# Substitutions in a minibinder against deoxycytidylate deaminase

Target, deoxycytidylate deaminase: MTELKRDQAWWDRHFLGVAKAVANASKDPSTKIGAIIVRPDRSEVSQGYNGFPKGIADTAERLNDRDQKLELVIHGEENALLKAHENVSGCTMYVWPLFSCAKCALKIIQSGITRVVSPPATQERWKASYEKAMALYDEAGVAYTFIEGEI

Starting minibinder: RRRWDLELRVMADQITVESSRENFEKRAKTSGDSKTLKLLKRILKKKQKKFKKALKAYEKELAQ

All structures and binding outcomes here are computed predictions, with no affinity measurements behind them.

## 1. L8Q and A12G

Together, L8Q and A12G in the binder's first helix are predicted to boost binding. The starting design has no reliable placement, whereas the mutant docks with its Q8 hydrogen-bonded to the backbone and side chain of target loop residue D41. G12 grazes target P40 and G90. The amide may anchor the helix while glycine makes room, but their effects are not separated. This mutant becomes the running best.

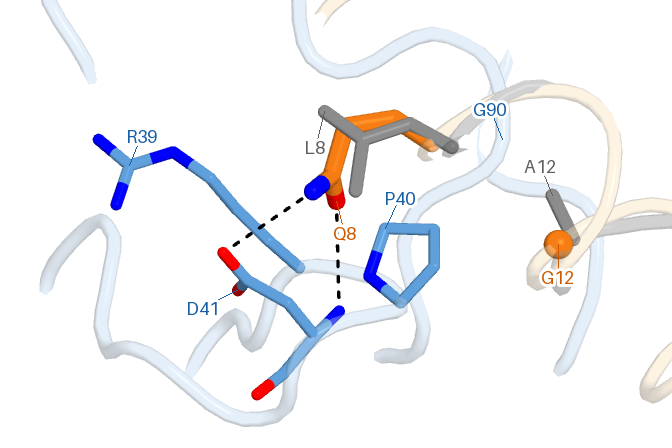
L8Q and A12G, with old side chains gray, new ones orange, and target R39, P40, D41 and G90 blue. In every panel, a dashed line is a polar contact in that particular model; the discussion ignores those that don't recur across predictions.

## 2. Q14L

Q14L is predicted to diminish binding sharply. Binder Q14 has no lasting contact with the target, yet leucine at this first-helix position leaves the complex unresolved. The contacts do not explain the loss, and glutamine stays.

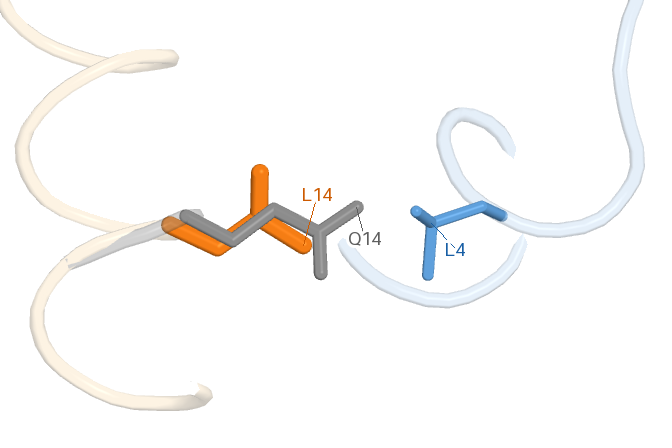
Q14L with target L4.

## 3. W4E and I15V

Pairing W4E with I15V greatly diminishes predicted binding. In the running best, W4 lies against target R39, and I15 against target Q8 and R115; the mutant has no dependable placement. Both substitutions remove nonpolar surface that may cover these long side chains, and neither is kept.

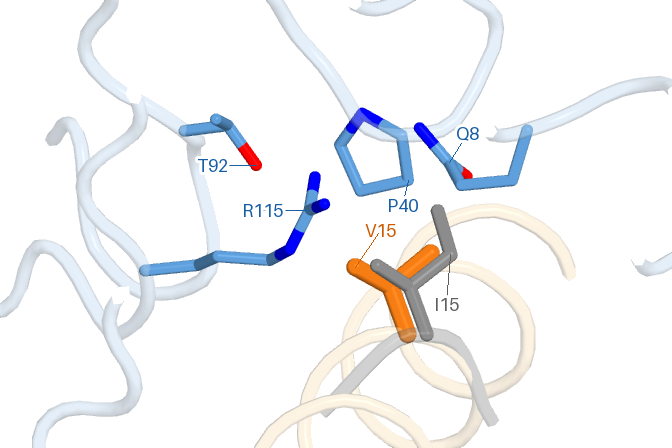
I15V with target Q8, P40, T92 and R115.

## 4. E22G, R27L, I43E and K47R

The combination of E22G, R27L, I43E and K47R is predicted to diminish binding severely, and no clear docking remains. Binder R27 ordinarily forms a salt bridge with target D138 and a hydrogen bond with target Y144, which a leucine side chain cannot supply. E22 only brushes target T145, though glycine could weaken the first helix. On the second helix, I43 and K47 both meet target G141. No single cause is isolated, and the set is dropped.

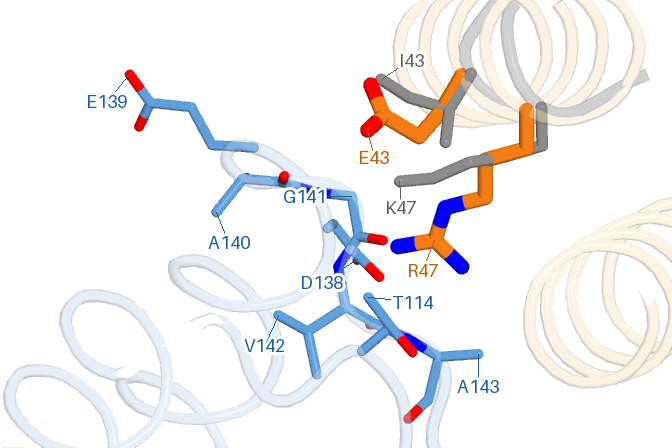
K47R and I43E with target T114 and D138 through A143.

## 5. Q14W and L40F

With Q14W and L40F, predicted binding diminishes steeply and the binder's position becomes uncertain. L40, on the second helix, rests against target D138, where an aromatic ring may not fit. However, replacing binder Q14 is already costly in mutant 2, so either substitution could be responsible. The running best stands.

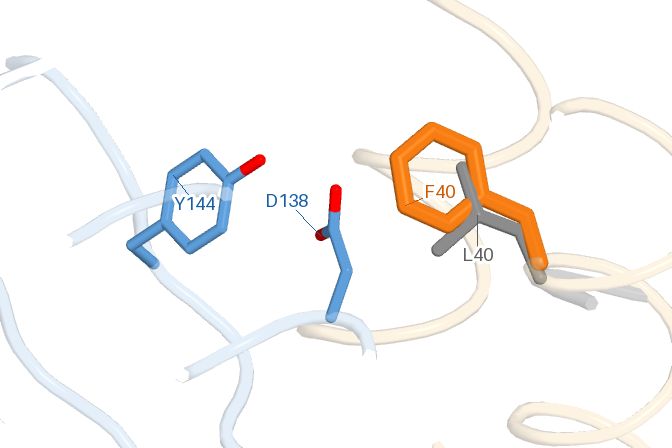
L40F with target D138 and Y144.

## 6. N23L and I43E

N23L and I43E leave predicted binding essentially unchanged. Binder position 23 trades a hydrogen bond to the backbone of target Y144 for packing against that residue, and E43 meets target G141 as isoleucine does. This makes I43E a less likely cause of the loss in mutant 4. Neither substitution is carried forward.

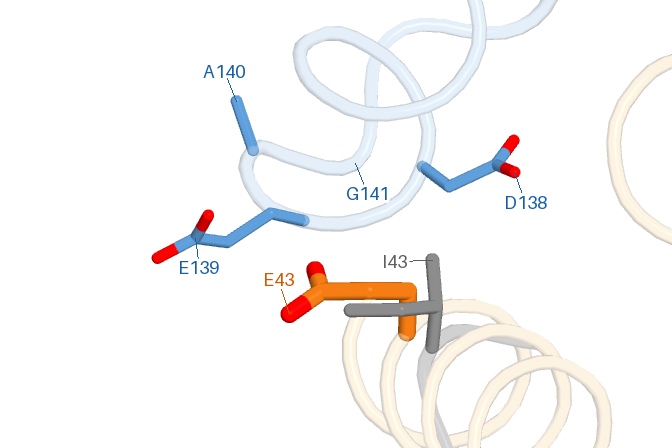
I43E with target D138, E139, A140 and G141.

## 7. E7R, T16V, S20T and K26Y

A large boost in binding is predicted for E7R, T16V, S20T and K26Y, all on the first helix. V16 replaces a hydrogen bond to target T114 with packing, and Y26 reaches target F146, whereas lysine has no stable partner. Position 20 still skims target A143, and position 7 still makes no persistent contact.

Elsewhere, binder N23 settles against target Y144, and R27 gains a salt bridge to target E131 while losing its hydrogen bond to Y144. Binder I43 leaves target G141. Added nonpolar contact and charge pairing plausibly account for the gain, though no substitution can be credited alone. All four enter the running best.

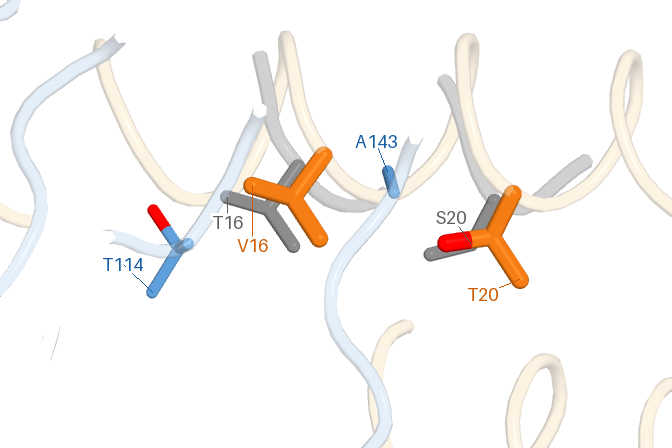
T16V and S20T with target T114 and A143.

## 8. V16R

V16R is predicted to diminish binding markedly. Valine sits against target T114, but arginine lies on target G141 in a shifted complex. Binder I15 moves onto T114, S19 meets target G141 and V142, and binder Q8 loses its hold on target D41. The space beside T114 apparently suits a compact threonine or valine better than a long, charged side chain. V16 is retained.

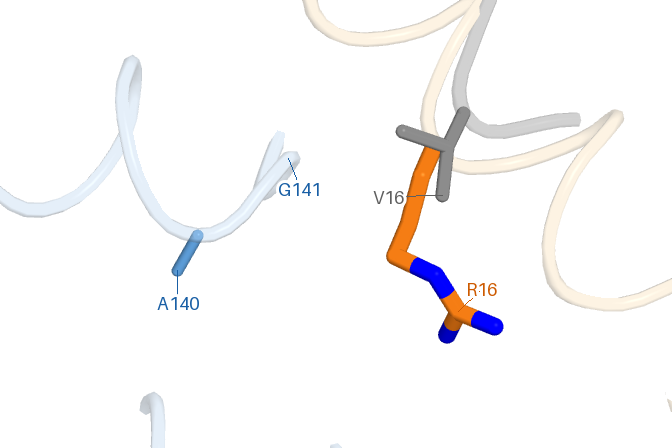
V16R with target A140 and G141.

## 9. R27Q

On its own, R27Q strongly diminishes predicted binding. Arginine bridges E131 and D138 on a target helix, and with glutamine no convincing complex forms. A shorter, neutral side chain presumably cannot hold this acidic patch, so R27 stays.

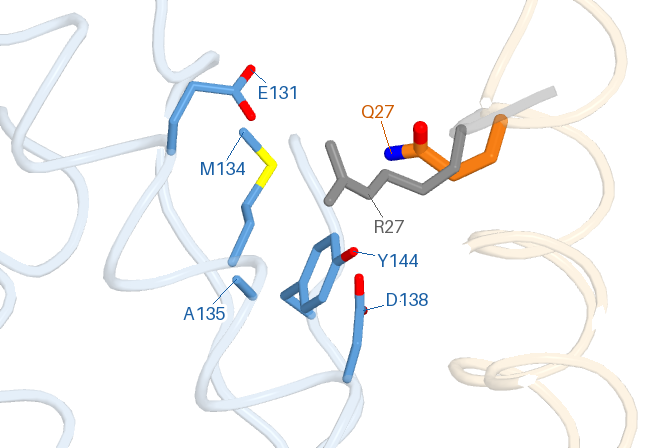
R27Q with target E131, M134, A135, D138 and Y144.

## 10. W4T, Q8H, N23F and S31Y

Binding is predicted to diminish greatly with W4T, Q8H, N23F and S31Y. The mutant cannot be placed reliably. The substitutions disturb contacts along the whole first helix: W4 with target R39, and the hydrogen bonds from binder Q8, N23 and S31 to target D41, Y144 and E131, respectively. Their individual costs are unknown, and all are discarded.

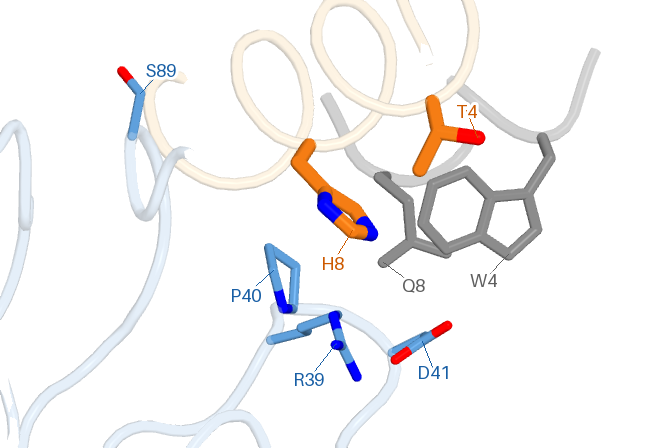
Q8H and W4T with target R39, P40, D41 and S89.

## 11. S19A

S19A is predicted to boost binding. Serine hydrogen-bonds to target strand residues R115 and T145, whereas alanine simply nestles against R115. Binder I43 also regains contact with target G141. The hydroxyl's bonds may not repay the cost of shedding water, and alanine generally favors a helix. A19 joins the running best.

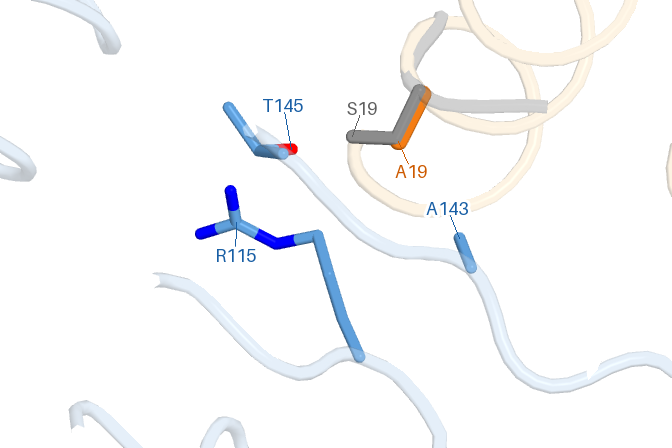
S19A with target R115, A143 and T145.

## 12. R27Q in the A19 background

Introduced alongside A19, R27Q is again predicted to diminish binding sharply. Here arginine lies against target M134 as well as pairing with target E131 and D138, and without it the docking is undefined. The benefit of alanine evidently cannot make up for these interactions, and R27 is kept.

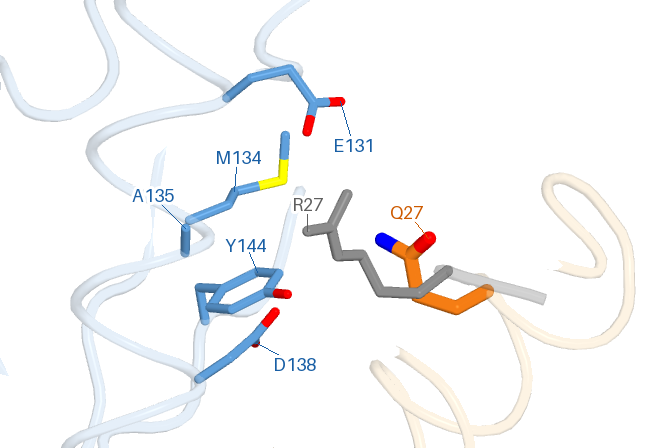
R27Q with target E131, M134, D138 and Y144.

## 13. M11L, N23Y, Y26F and I43L

M11L, N23Y, Y26F and I43L together diminish predicted binding severely. L11 preserves contact with target P40 and D41, but L43 only grazes target D138 and G141. Y23 stays against target Y144 without the backbone hydrogen bond, and F26 lets go of target F146. Binder R27 loses its salt bridges, and A19 leaves target R115. A bulky ring at position 23 might pry the helix away, although this is not tested alone. The set is rejected.

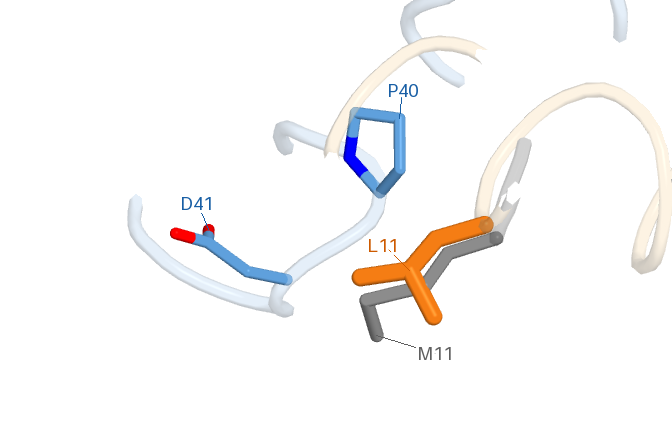
M11L with target P40 and D41.

## 14. I15P, A19G, N23Q and L40W

The mutant carrying I15P, A19G, N23Q and L40W is predicted to diminish binding heavily and finds no settled position. Proline and glycine probably destabilize the first helix just where I15 and A19 meet target R115. The other substitutions enlarge side chains facing target Y144 and D138, possibly crowding them. None is retained.

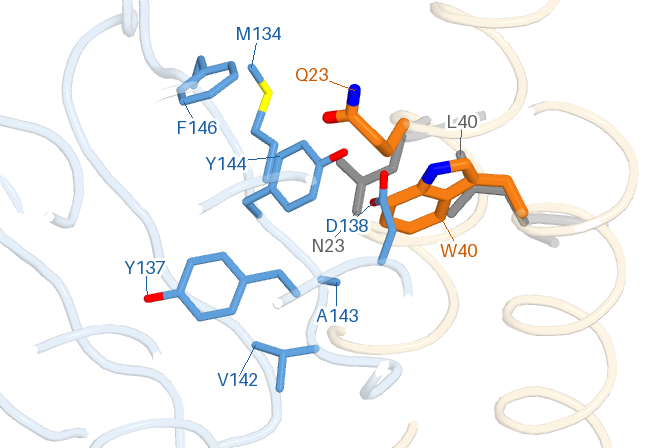
N23Q and L40W with target M134, Y137, D138 and Y144.

## 15. T20I, N23H, Y26F and S31W

Predicted binding is much diminished by T20I, N23H, Y26F and S31W. I20 makes fuller contact with target A143, and H23 hydrogen-bonds to target Y144, though no longer to its backbone. However, F26 loses target F146, W31 and R27 both lose target E131, and L40 parts from target D138. These losses appear to outweigh the local gain in packing, and the running best is unchanged.

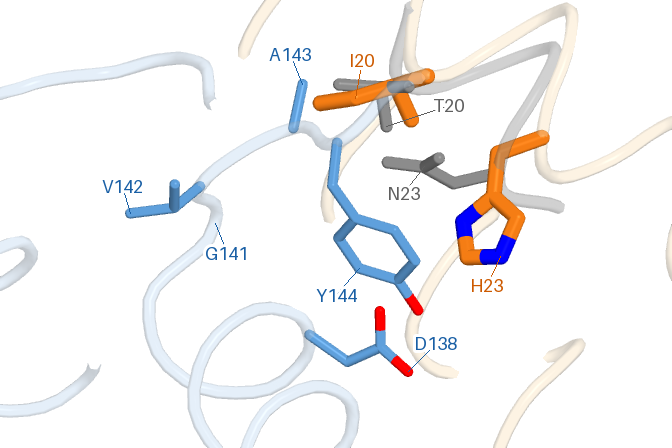
N23H and T20I with target D138, A143 and Y144.

## 16. R27K and L40K

R27K with L40K is predicted to diminish binding. K27 merely brushes target Y144, giving up arginine's contacts with target E131, M134 and D138. K40 turns leucine's packing against D138 into a salt bridge, but binder A19 and Y26 lose target R115 and F146. Positive charge alone seems insufficient, perhaps because arginine's broad guanidinium group spans the acidic residues better. Neither lysine is adopted.

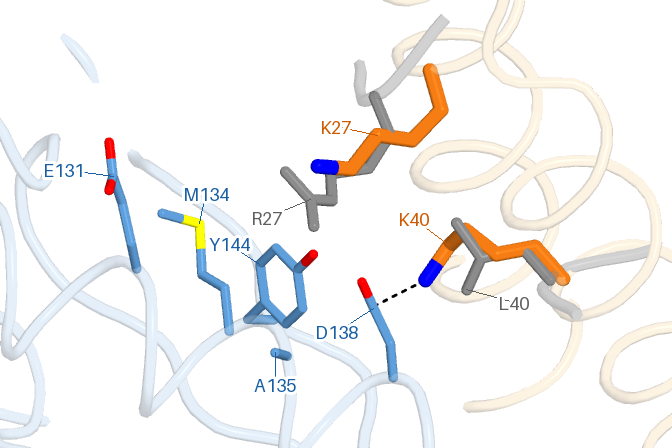
R27K and L40K with target E131, M134, D138 and Y144.

## 17. G12L, A19R, S31D and L39F

Combining G12L, A19R, S31D and L39F is predicted to diminish binding drastically. R19 hydrogen-bonds to the backbone of target T114 but brings a like charge close to target R115, alanine's packing partner. Position 12 slips from target P40 toward S89, G90 and T114, and D31 lacks serine's bond to target E131. F39 keeps leucine's contacts with target D138 and E139.

The binder shifts, separating its W4 from target R39 and breaking its Q8 hydrogen bonds to target D41. Crowding and repulsion are plausible causes. The mutant is set aside.

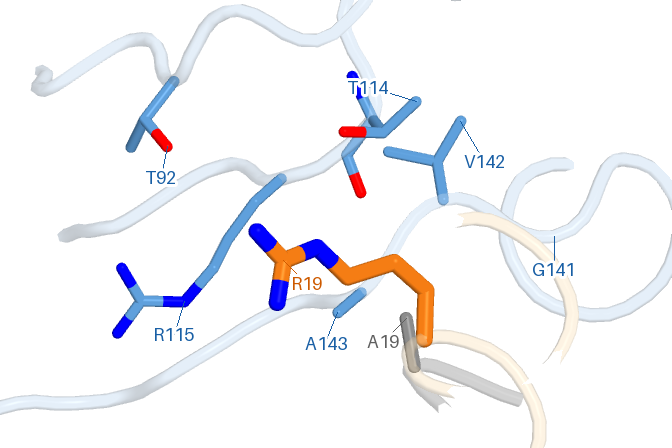
A19R with target T114, R115 and A143.

## 18. M11L, E22Q, S31T and K53R

Little change in binding is predicted for M11L, E22Q, S31T and K53R. L11 covers target P40 and D41 as methionine does, suggesting that it is not the main problem in mutant 13. T31 keeps only a light touch on target E131 in place of a hydrogen bond. Binder positions 22 and 53 lack stable target contacts before and after. The running best is retained.

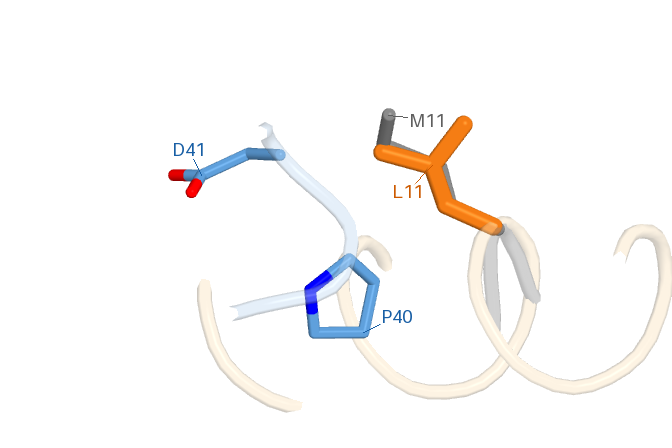
M11L with target P40 and D41.

## The best design and what the target favors

Mutant 11 is the best overall, with predicted binding far above that of the start. It carries E7R, L8Q, A12G, T16V, S19A, S20T and K26Y.

Final sequence: RRRWDLRQRVMGDQIVVEATRENFEYRAKTSGDSKTLKLLKRILKKKQKKFKKALKAYEKELAQ

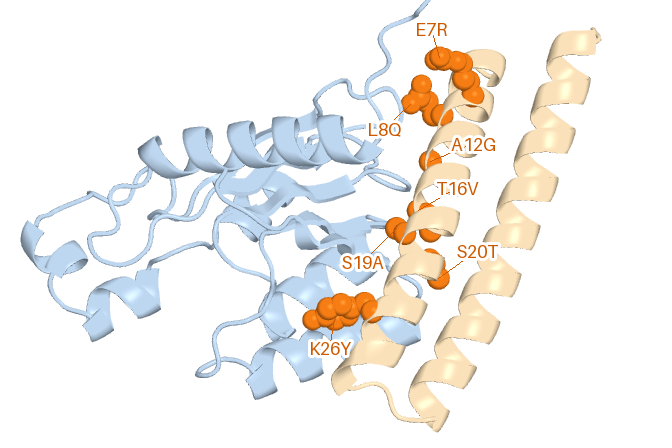
The final complex, with the target pale blue, the binder pale orange and side chains that differ from the start as orange spheres.

The predictions favor a long helix with polar anchors toward each end and compact side chains between them. Binder Q8 hydrogen-bonds to target D41, supported by nonpolar W4 and M11 on the same target loop. Toward the other end, R27 pairs with target E131 and D138; every tested replacement accompanies weaker predicted binding, including glutamine alone.

In the middle, the models favor nonpolar I15, compact V16 and small A19 against target T114 and R115. Binder N23 hydrogen-bonds to the backbone of target Y144, and Y26 holds target F146, a contact missing from both phenylalanine mutants. On the second helix, L39, L40, I43 and K47 cover target D138, E139 and G141. Most of these preferences rest on combined substitutions, as does the apparent tolerance for binder L11, L23, T31 and E43.

The predictions argue against arginine at binder position 16 and leucine at 14, the latter for reasons the contacts do not reveal. More tentatively, they disfavor arginine at 19, rings at 23, 31 or 40, and helix-breaking residues at 15 and 19. New hydrogen bonds or salt bridges bring no predicted benefit here when the existing anchors are lost.